The target is D-aminoacyl-tRNA deacylase from Clostridium beijerinckii, an enzyme that removes D-amino acids from tRNA. The site combines strands, loops and a short helical segment, and the binder, a 69-residue minibinder, meets it with two helices.

Target sequence: MRAVVQRVSSSSVCVDGDIIGEIGVGFNVLIGISKDDTFEDLKYIKDKIINLRVFHDENDKMNLSLLDIKGEILVISQFTLYGDCRKGRRPNFMEAQGGEEAKKLYEEFLDLLKTSNLKVECGEFGADMKVKINNDGPVTILLDSKRNF

Starting binder: HEEEEEEEEEEEYIIILRRQLAEYYEMRRLLEEEGEDDEENRIYRREAEQVIEILEEQLEVLLARRAAR

A model of the two together, with the target as the first chain:
Amino acid sequence: MRAVVQRVSSSSVCVDGDIIGEIGVGFNVLIGISKDDTFEDLKYIKDKIINLRVFHDENDKMNLSLLDIKGEILVISQFTLYGDCRKGRRPNFMEAQGGEEAKKLYEEFLDLLKTSNLKVECGEFGADMKVKINNDGPVTILLDSKRNF
Amino acid sequence: HEEEEEEEEEEEYIIILRRQLAEYYEMRRLLEEEGEDDEENRIYRREAEQVIEILEEQLEVLLARRAAR
């Protein structure tokens, strides 16, 4: 499982002209699910996201986590996080997506995040989404549960 | 010293960002070659472009910081 985590002052997702998810201060999280992902991969990414110390404390130091500030999370499925390199003739993400399996893991990941008792918003899995990201920084962090990076 | 450790972490992250960007540039190119009449392909191209913009923005900041040292 891969994620692109951005610290935001606000973020929203729009499908067919309607805002379907919106947050204030917290994280915008793009996630990609691979066919090899298990619950352990989901748990790894969830634990990393909620414990990242990138929010400023009273001394203007990045010592606070999303949990410490009771921040919000917007989760967006992003299939291109698992794209094929030049050596395949077709993008693996189109076949690895396997609609139903990837959607189940995506929904499990949302459920895991909700166990943090933070506000969790999401897009629509597999939809053509327009995402507005007001990155506060910028602060962008790449995560990979397989630790390829 | 903390500053030296911070600089090493930034250099490692710059390497990671450059590698990831190279992969996304290839992905964007491949998606463009496969045609634009497929709705899923259009979605994936938009997604790849968004990730490219995000990573380029972060890389630009890190490179500017390095140049200022």

Initially, binder helix 1 lies against target T80, L81, G83, L142 and F149, while helix 2 runs from target F93 and D128 past Q78 to P138 and T140. All structures and outcomes here come from computation, and none is measured.

## Round 1: Q20L+Q50T

Seemingly, Q20L+Q50T has a far lower predicted affinity than the starting design. Binder Q20 rests on target L142 and F149, while Q50 only grazes target Q78, V131 and I133. Leucine removes a polar amide and threonine shortens the reach, but the variant has no reliable placement, and neither substitution can be singled out.

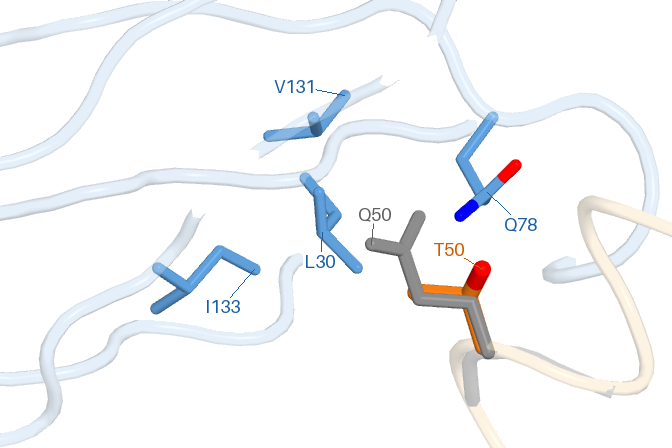
Q50T, overlaid on the earlier pose near target Q78, V131 and I133, with the old side chain gray, the new one orange and target residues blue. Each close-up shows one of several predicted models, with close polar atoms joined by dashes; the text follows the consensus of the predictions, so the two can differ.

## Round 2: D38S+E47H

Between D38S+E47H and the starting design, predicted binding strongly favors the latter. Binder D38, in a loop, has no stable contact, whereas E47 lies against target Q78 and T80 and hydrogen-bonds to the F79 backbone. The variant's position is unresolved, plausibly because histidine cannot reproduce that bond.

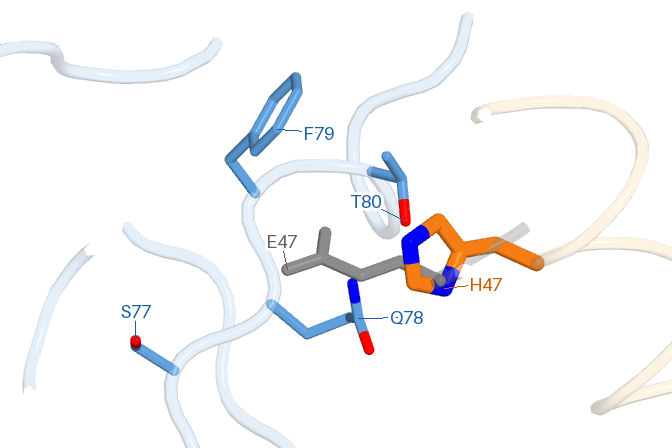
E47H beside target Q78, F79 and T80.

## Round 3: E40D+Q58V

For E40D+Q58V, predicted affinity declines sharply. Binder E40 only brushes target M94, but Q58 hydrogen-bonds to both backbone and side chain of target T140. Valine's side chain can do neither, which may be why no dependable complex emerges.

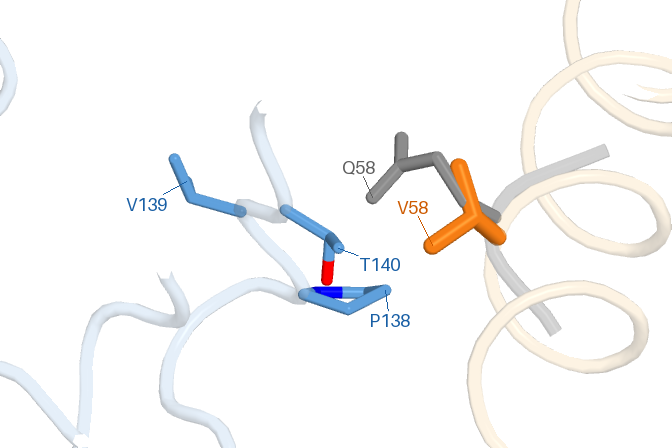
Q58V beside target P138, V139 and T140.

## Round 4: E34N

E34N is computed to be a greatly impaired binder, with no settled pose. Binder E34 hardly reaches target R89 and R90. Losing negative charge near these arginines could matter, but such faint contacts do not explain so large an effect.

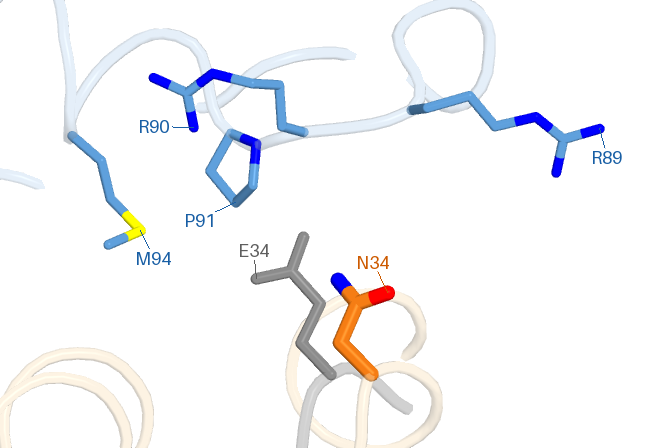
E34N, overlaid on the earlier pose near target R89 and R90.

## Round 5: E26Q+I54V

E26Q+I54V appears to have much lower modelled affinity than the starting design. Binder E26 makes no lasting contact, and I54 sits against target Q6 and T140. The pair removes a charge and a methyl group; the contacts leave unclear why the model then cannot place the binder.

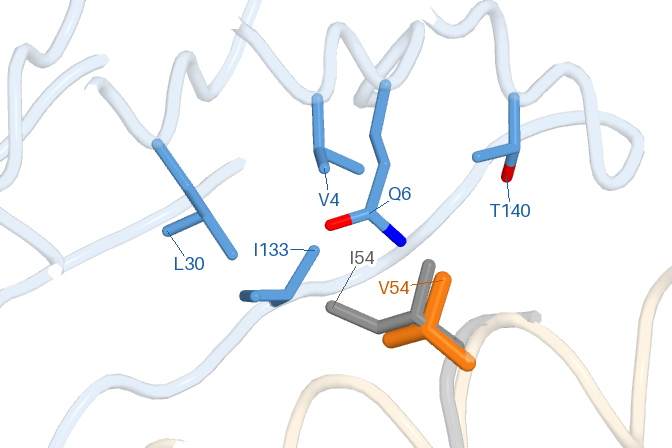
I54V, overlaid on the earlier pose near target Q6 and T140.

## Round 6: E26S+Q58G

Against E26S+Q58G, the starting design holds a large predicted advantage, and the variant docks unreliably. Binder E26 is off the interface, while glycine removes the Q58 side chain that bonds to target T140 and tends to destabilize helices. Position 58 is the likelier cause, though it is not tested alone.

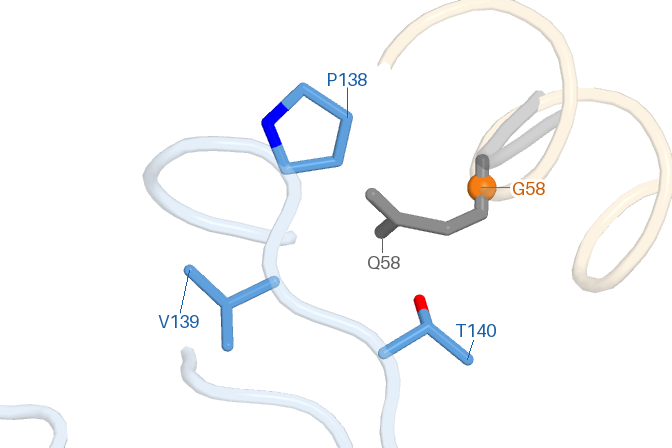
Q58G beside target P138, V139 and T140.

## Round 7: I16R+L55F

With I16R+L55F, predicted affinity improves, making this the best design so far. Binder I16 rests on target F149; arginine instead hydrogen-bonds to the backbone of target L142 and F149. F55 keeps leucine's contact with target L142 and extends to V4. Longer reach probably suits both places, though their contributions are inseparable.

Elsewhere, binder Y24 gains a hydrogen bond to target T80, and M27 reaches target C85 and P91. Binder Y13 loses its bond to target L142, and binder Y24 and E47 stop packing against target L81 and T80, respectively.

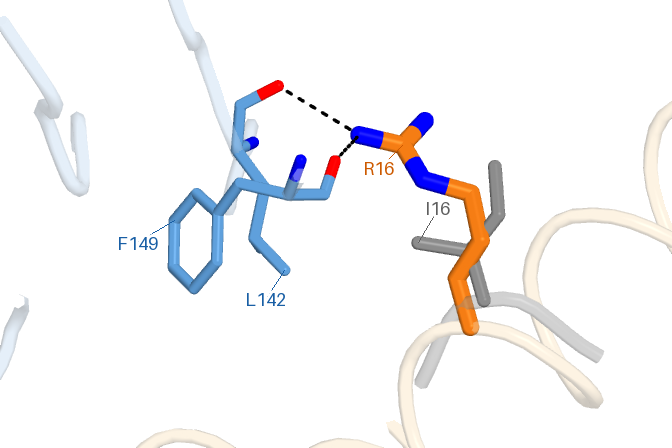
I16R beside target L142 and F149.

## Round 8: L30Q+F55L

The predicted verdict on L30Q+F55L is a much weaker binder than the best design so far. Binder position 30 trades target C85 and P91 for G88, and L55 no longer reaches target V4. Binder Y24 also loses its hydrogen bond to target T80. The result is consistent with a benefit from F55, without isolating it.

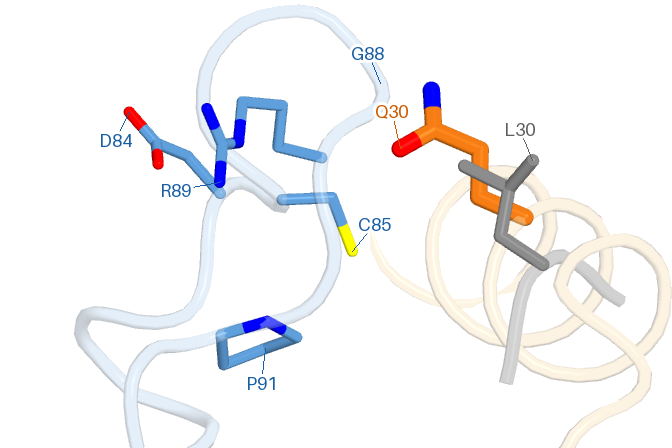
L30Q near target C85, G88 and P91.

## Round 9: V61F

V61F seemingly has higher predicted affinity than the best design so far, and replaces it. Both valine and phenylalanine at binder position 61 lie against target P138. No new partner appears, but aromatic rings stack well on proline, so fuller coverage may explain the gain.

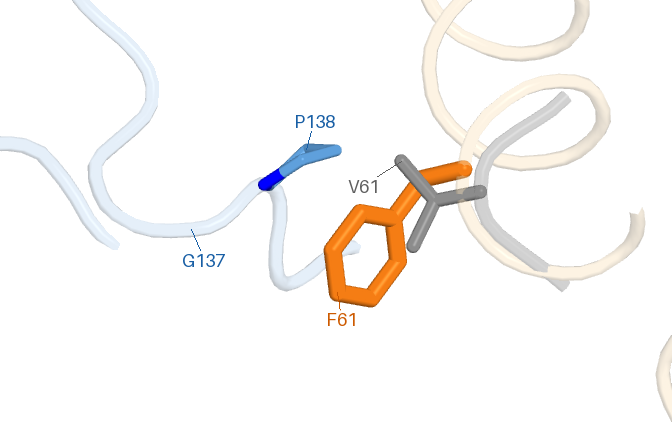
V61F beside target G137 and P138.

## Round 10: R46E+V51L

Comparing R46E+V51L with the best design so far, predicted binding favors the existing design. Binder R46 forms a salt bridge with target D128 while lying near the like-charged K130; glutamate reverses both relationships. Binder position 51 shifts from target Q78 to T80 and L81, and binder Y24 loses its hydrogen bonds and packing with target T80. The larger leucine may crowd Y24, although the charge reversal could also contribute.

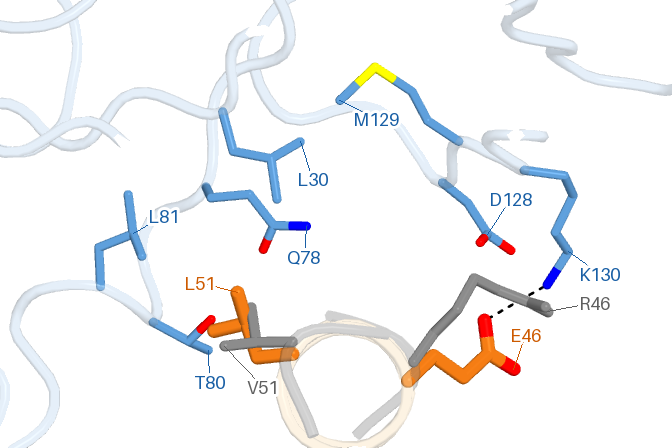
V51L and R46E near target Q78, T80, L81, D128 and K130.

## Round 11: I54L+Q58E

For I54L+Q58E, computed affinity declines. Binder L54 retains isoleucine's contacts with target Q6 and I133. Binder Q58 by now bonds to the backbone of target P138, V139 and T140 and to the T140 side chain, whereas E58 keeps only the T140 backbone bond and packing. An amide both donates and accepts hydrogen bonds, while a carboxylate only accepts, which probably accounts for the loss.

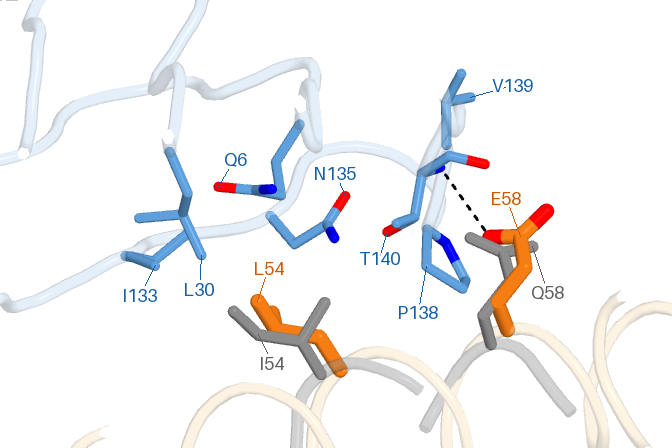
Q58E and I54L near target Q6, I133, P138, V139 and T140.

## Round 12: E47T+F55I

E47T+F55I is predicted to be a severely impaired binder, with no trustworthy placement. Binder E47 hydrogen-bonds through its own backbone to target Q78 and reaches the target F79 backbone, while F55 covers target V4 and L142. Both replacements are smaller and branched near the backbone, so either may fall short.

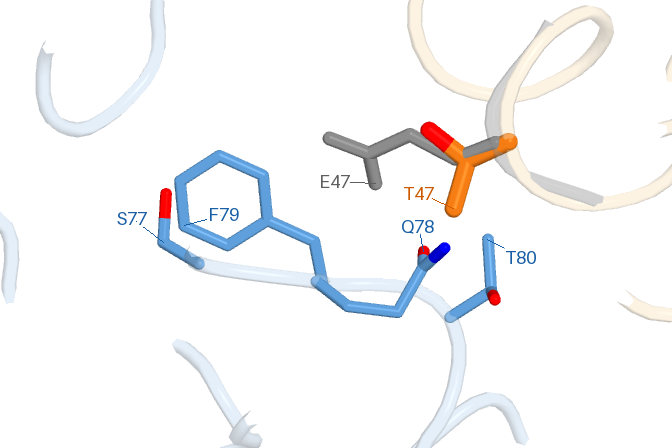
E47T, overlaid on the earlier pose near target Q78, F79 and T80.

## Round 13: E26Q+E47N

The predicted affinity of E26Q+E47N is far below that of the best design so far, and its pose is uncertain. Binder E26 only skims target C85. N47 is shorter than glutamate and neutral, and may miss the target F79 backbone. Histidine, threonine and asparagine at 47 all accompany large losses, though always alongside another substitution.

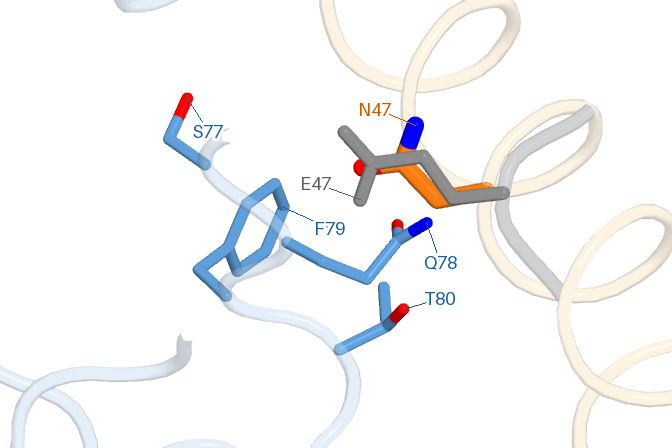
E47N beside target Q78, F79 and T80.

## Round 14: L30N

L30N and the best design so far roughly tie in predicted binding, so leucine stays. Binder L30 lies on target C85, R90 and P91; asparagine contacts target R89 and R90 and hydrogen-bonds to the R89 backbone. Binder V51 loses touch with target Q78. The new bond may offset the lost packing, suggesting that polarity at 30 need not explain round 8.

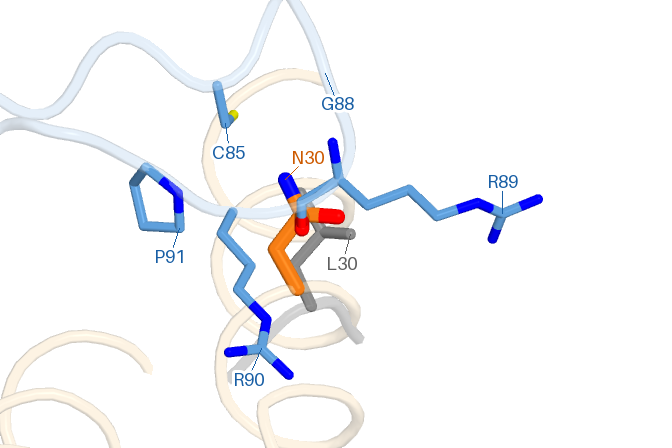
L30N near target C85, R89, R90 and P91.

## Round 15: I54V

For I54V, predicted affinity holds about steady, and isoleucine is retained. Binder V54 keeps target Q6 but loses I133, and binder Q50 loses its bond to the target V131 backbone. These contacts seem dispensable here. The loss in round 5 may therefore reflect E26Q, the combination, or a less tolerant starting design.

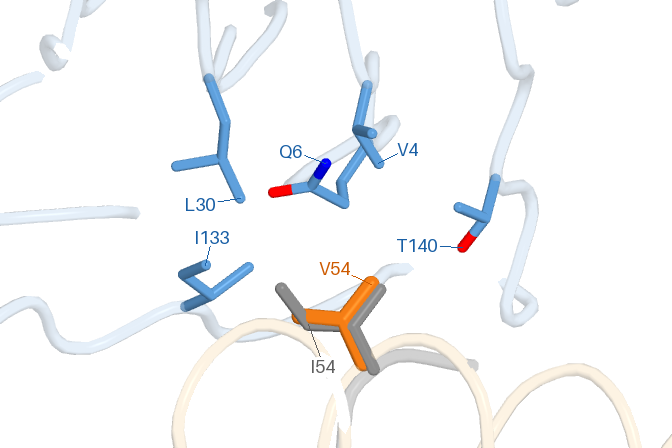
I54V near target Q6 and I133.

## Round 16: Y13F+E23H

Y13F+E23H is predicted to be an improved binder, and both substitutions are kept. Binder Y13 hydrogen-bonds to the target T140 backbone; phenylalanine gives this up and settles against target L142. Binder E23 scarcely meets target C85, whereas histidine packs against it and bonds to the target G83 backbone. Either the nonpolar contact or the closer hold on the loop could supply the gain.

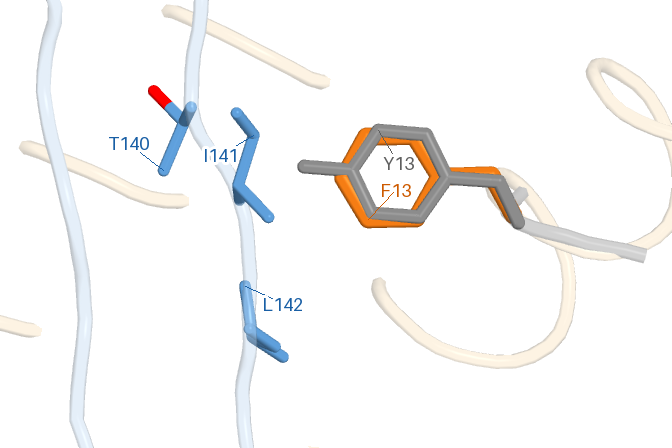
Y13F beside target T140, I141 and L142.

## The final design and what the target favors

The best design overall carries Y13F+I16R+E23H+L55F+V61F. It is predicted to bind far better than the start, with a confidently modelled interface.

Final binder: HEEEEEEEEEEEFIIRLRRQLAHYYEMRRLLEEEGEDDEENRIYRREAEQVIEIFEEQLEFLLARRAAR

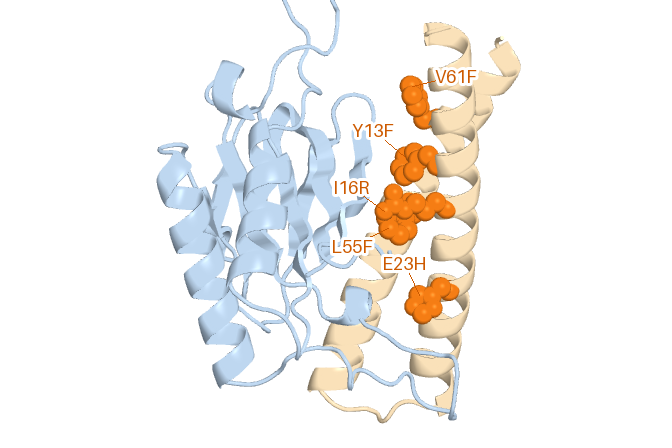
The final complex, with the target pale blue, the binder pale orange and side chains that differ from the start as orange spheres.

The predictions favor aromatic packing beside hydrogen bonds to the target's backbone. Binder F61 covers target P138, the only gain traced to a single substitution. Binder F13 and F55 meet target L142, with F55 also reaching V4, while binder R16 bonds to target L142 and F149, and H23 to target G83. Each of these is supported only as part of a pair.

The apparent polar anchors are binder E47, a long acid reaching target F79, and Q58, an amide bonding along target P138 to T140. Binder Y24 on target T80 is also worth preserving, as are the untested M27 and Y44 near target F93. Binder position 30 tolerates leucine or asparagine, and 54 isoleucine or valine, in the later design.

The predictions argue against replacing binder E47 or Q58, shrinking F55, or combining an acid at 46 with leucine at 51. Peripheral positions also merit caution: E34N alone brings a large predicted loss in the starting design, and every variant altering E26 fares much worse, though none isolates it.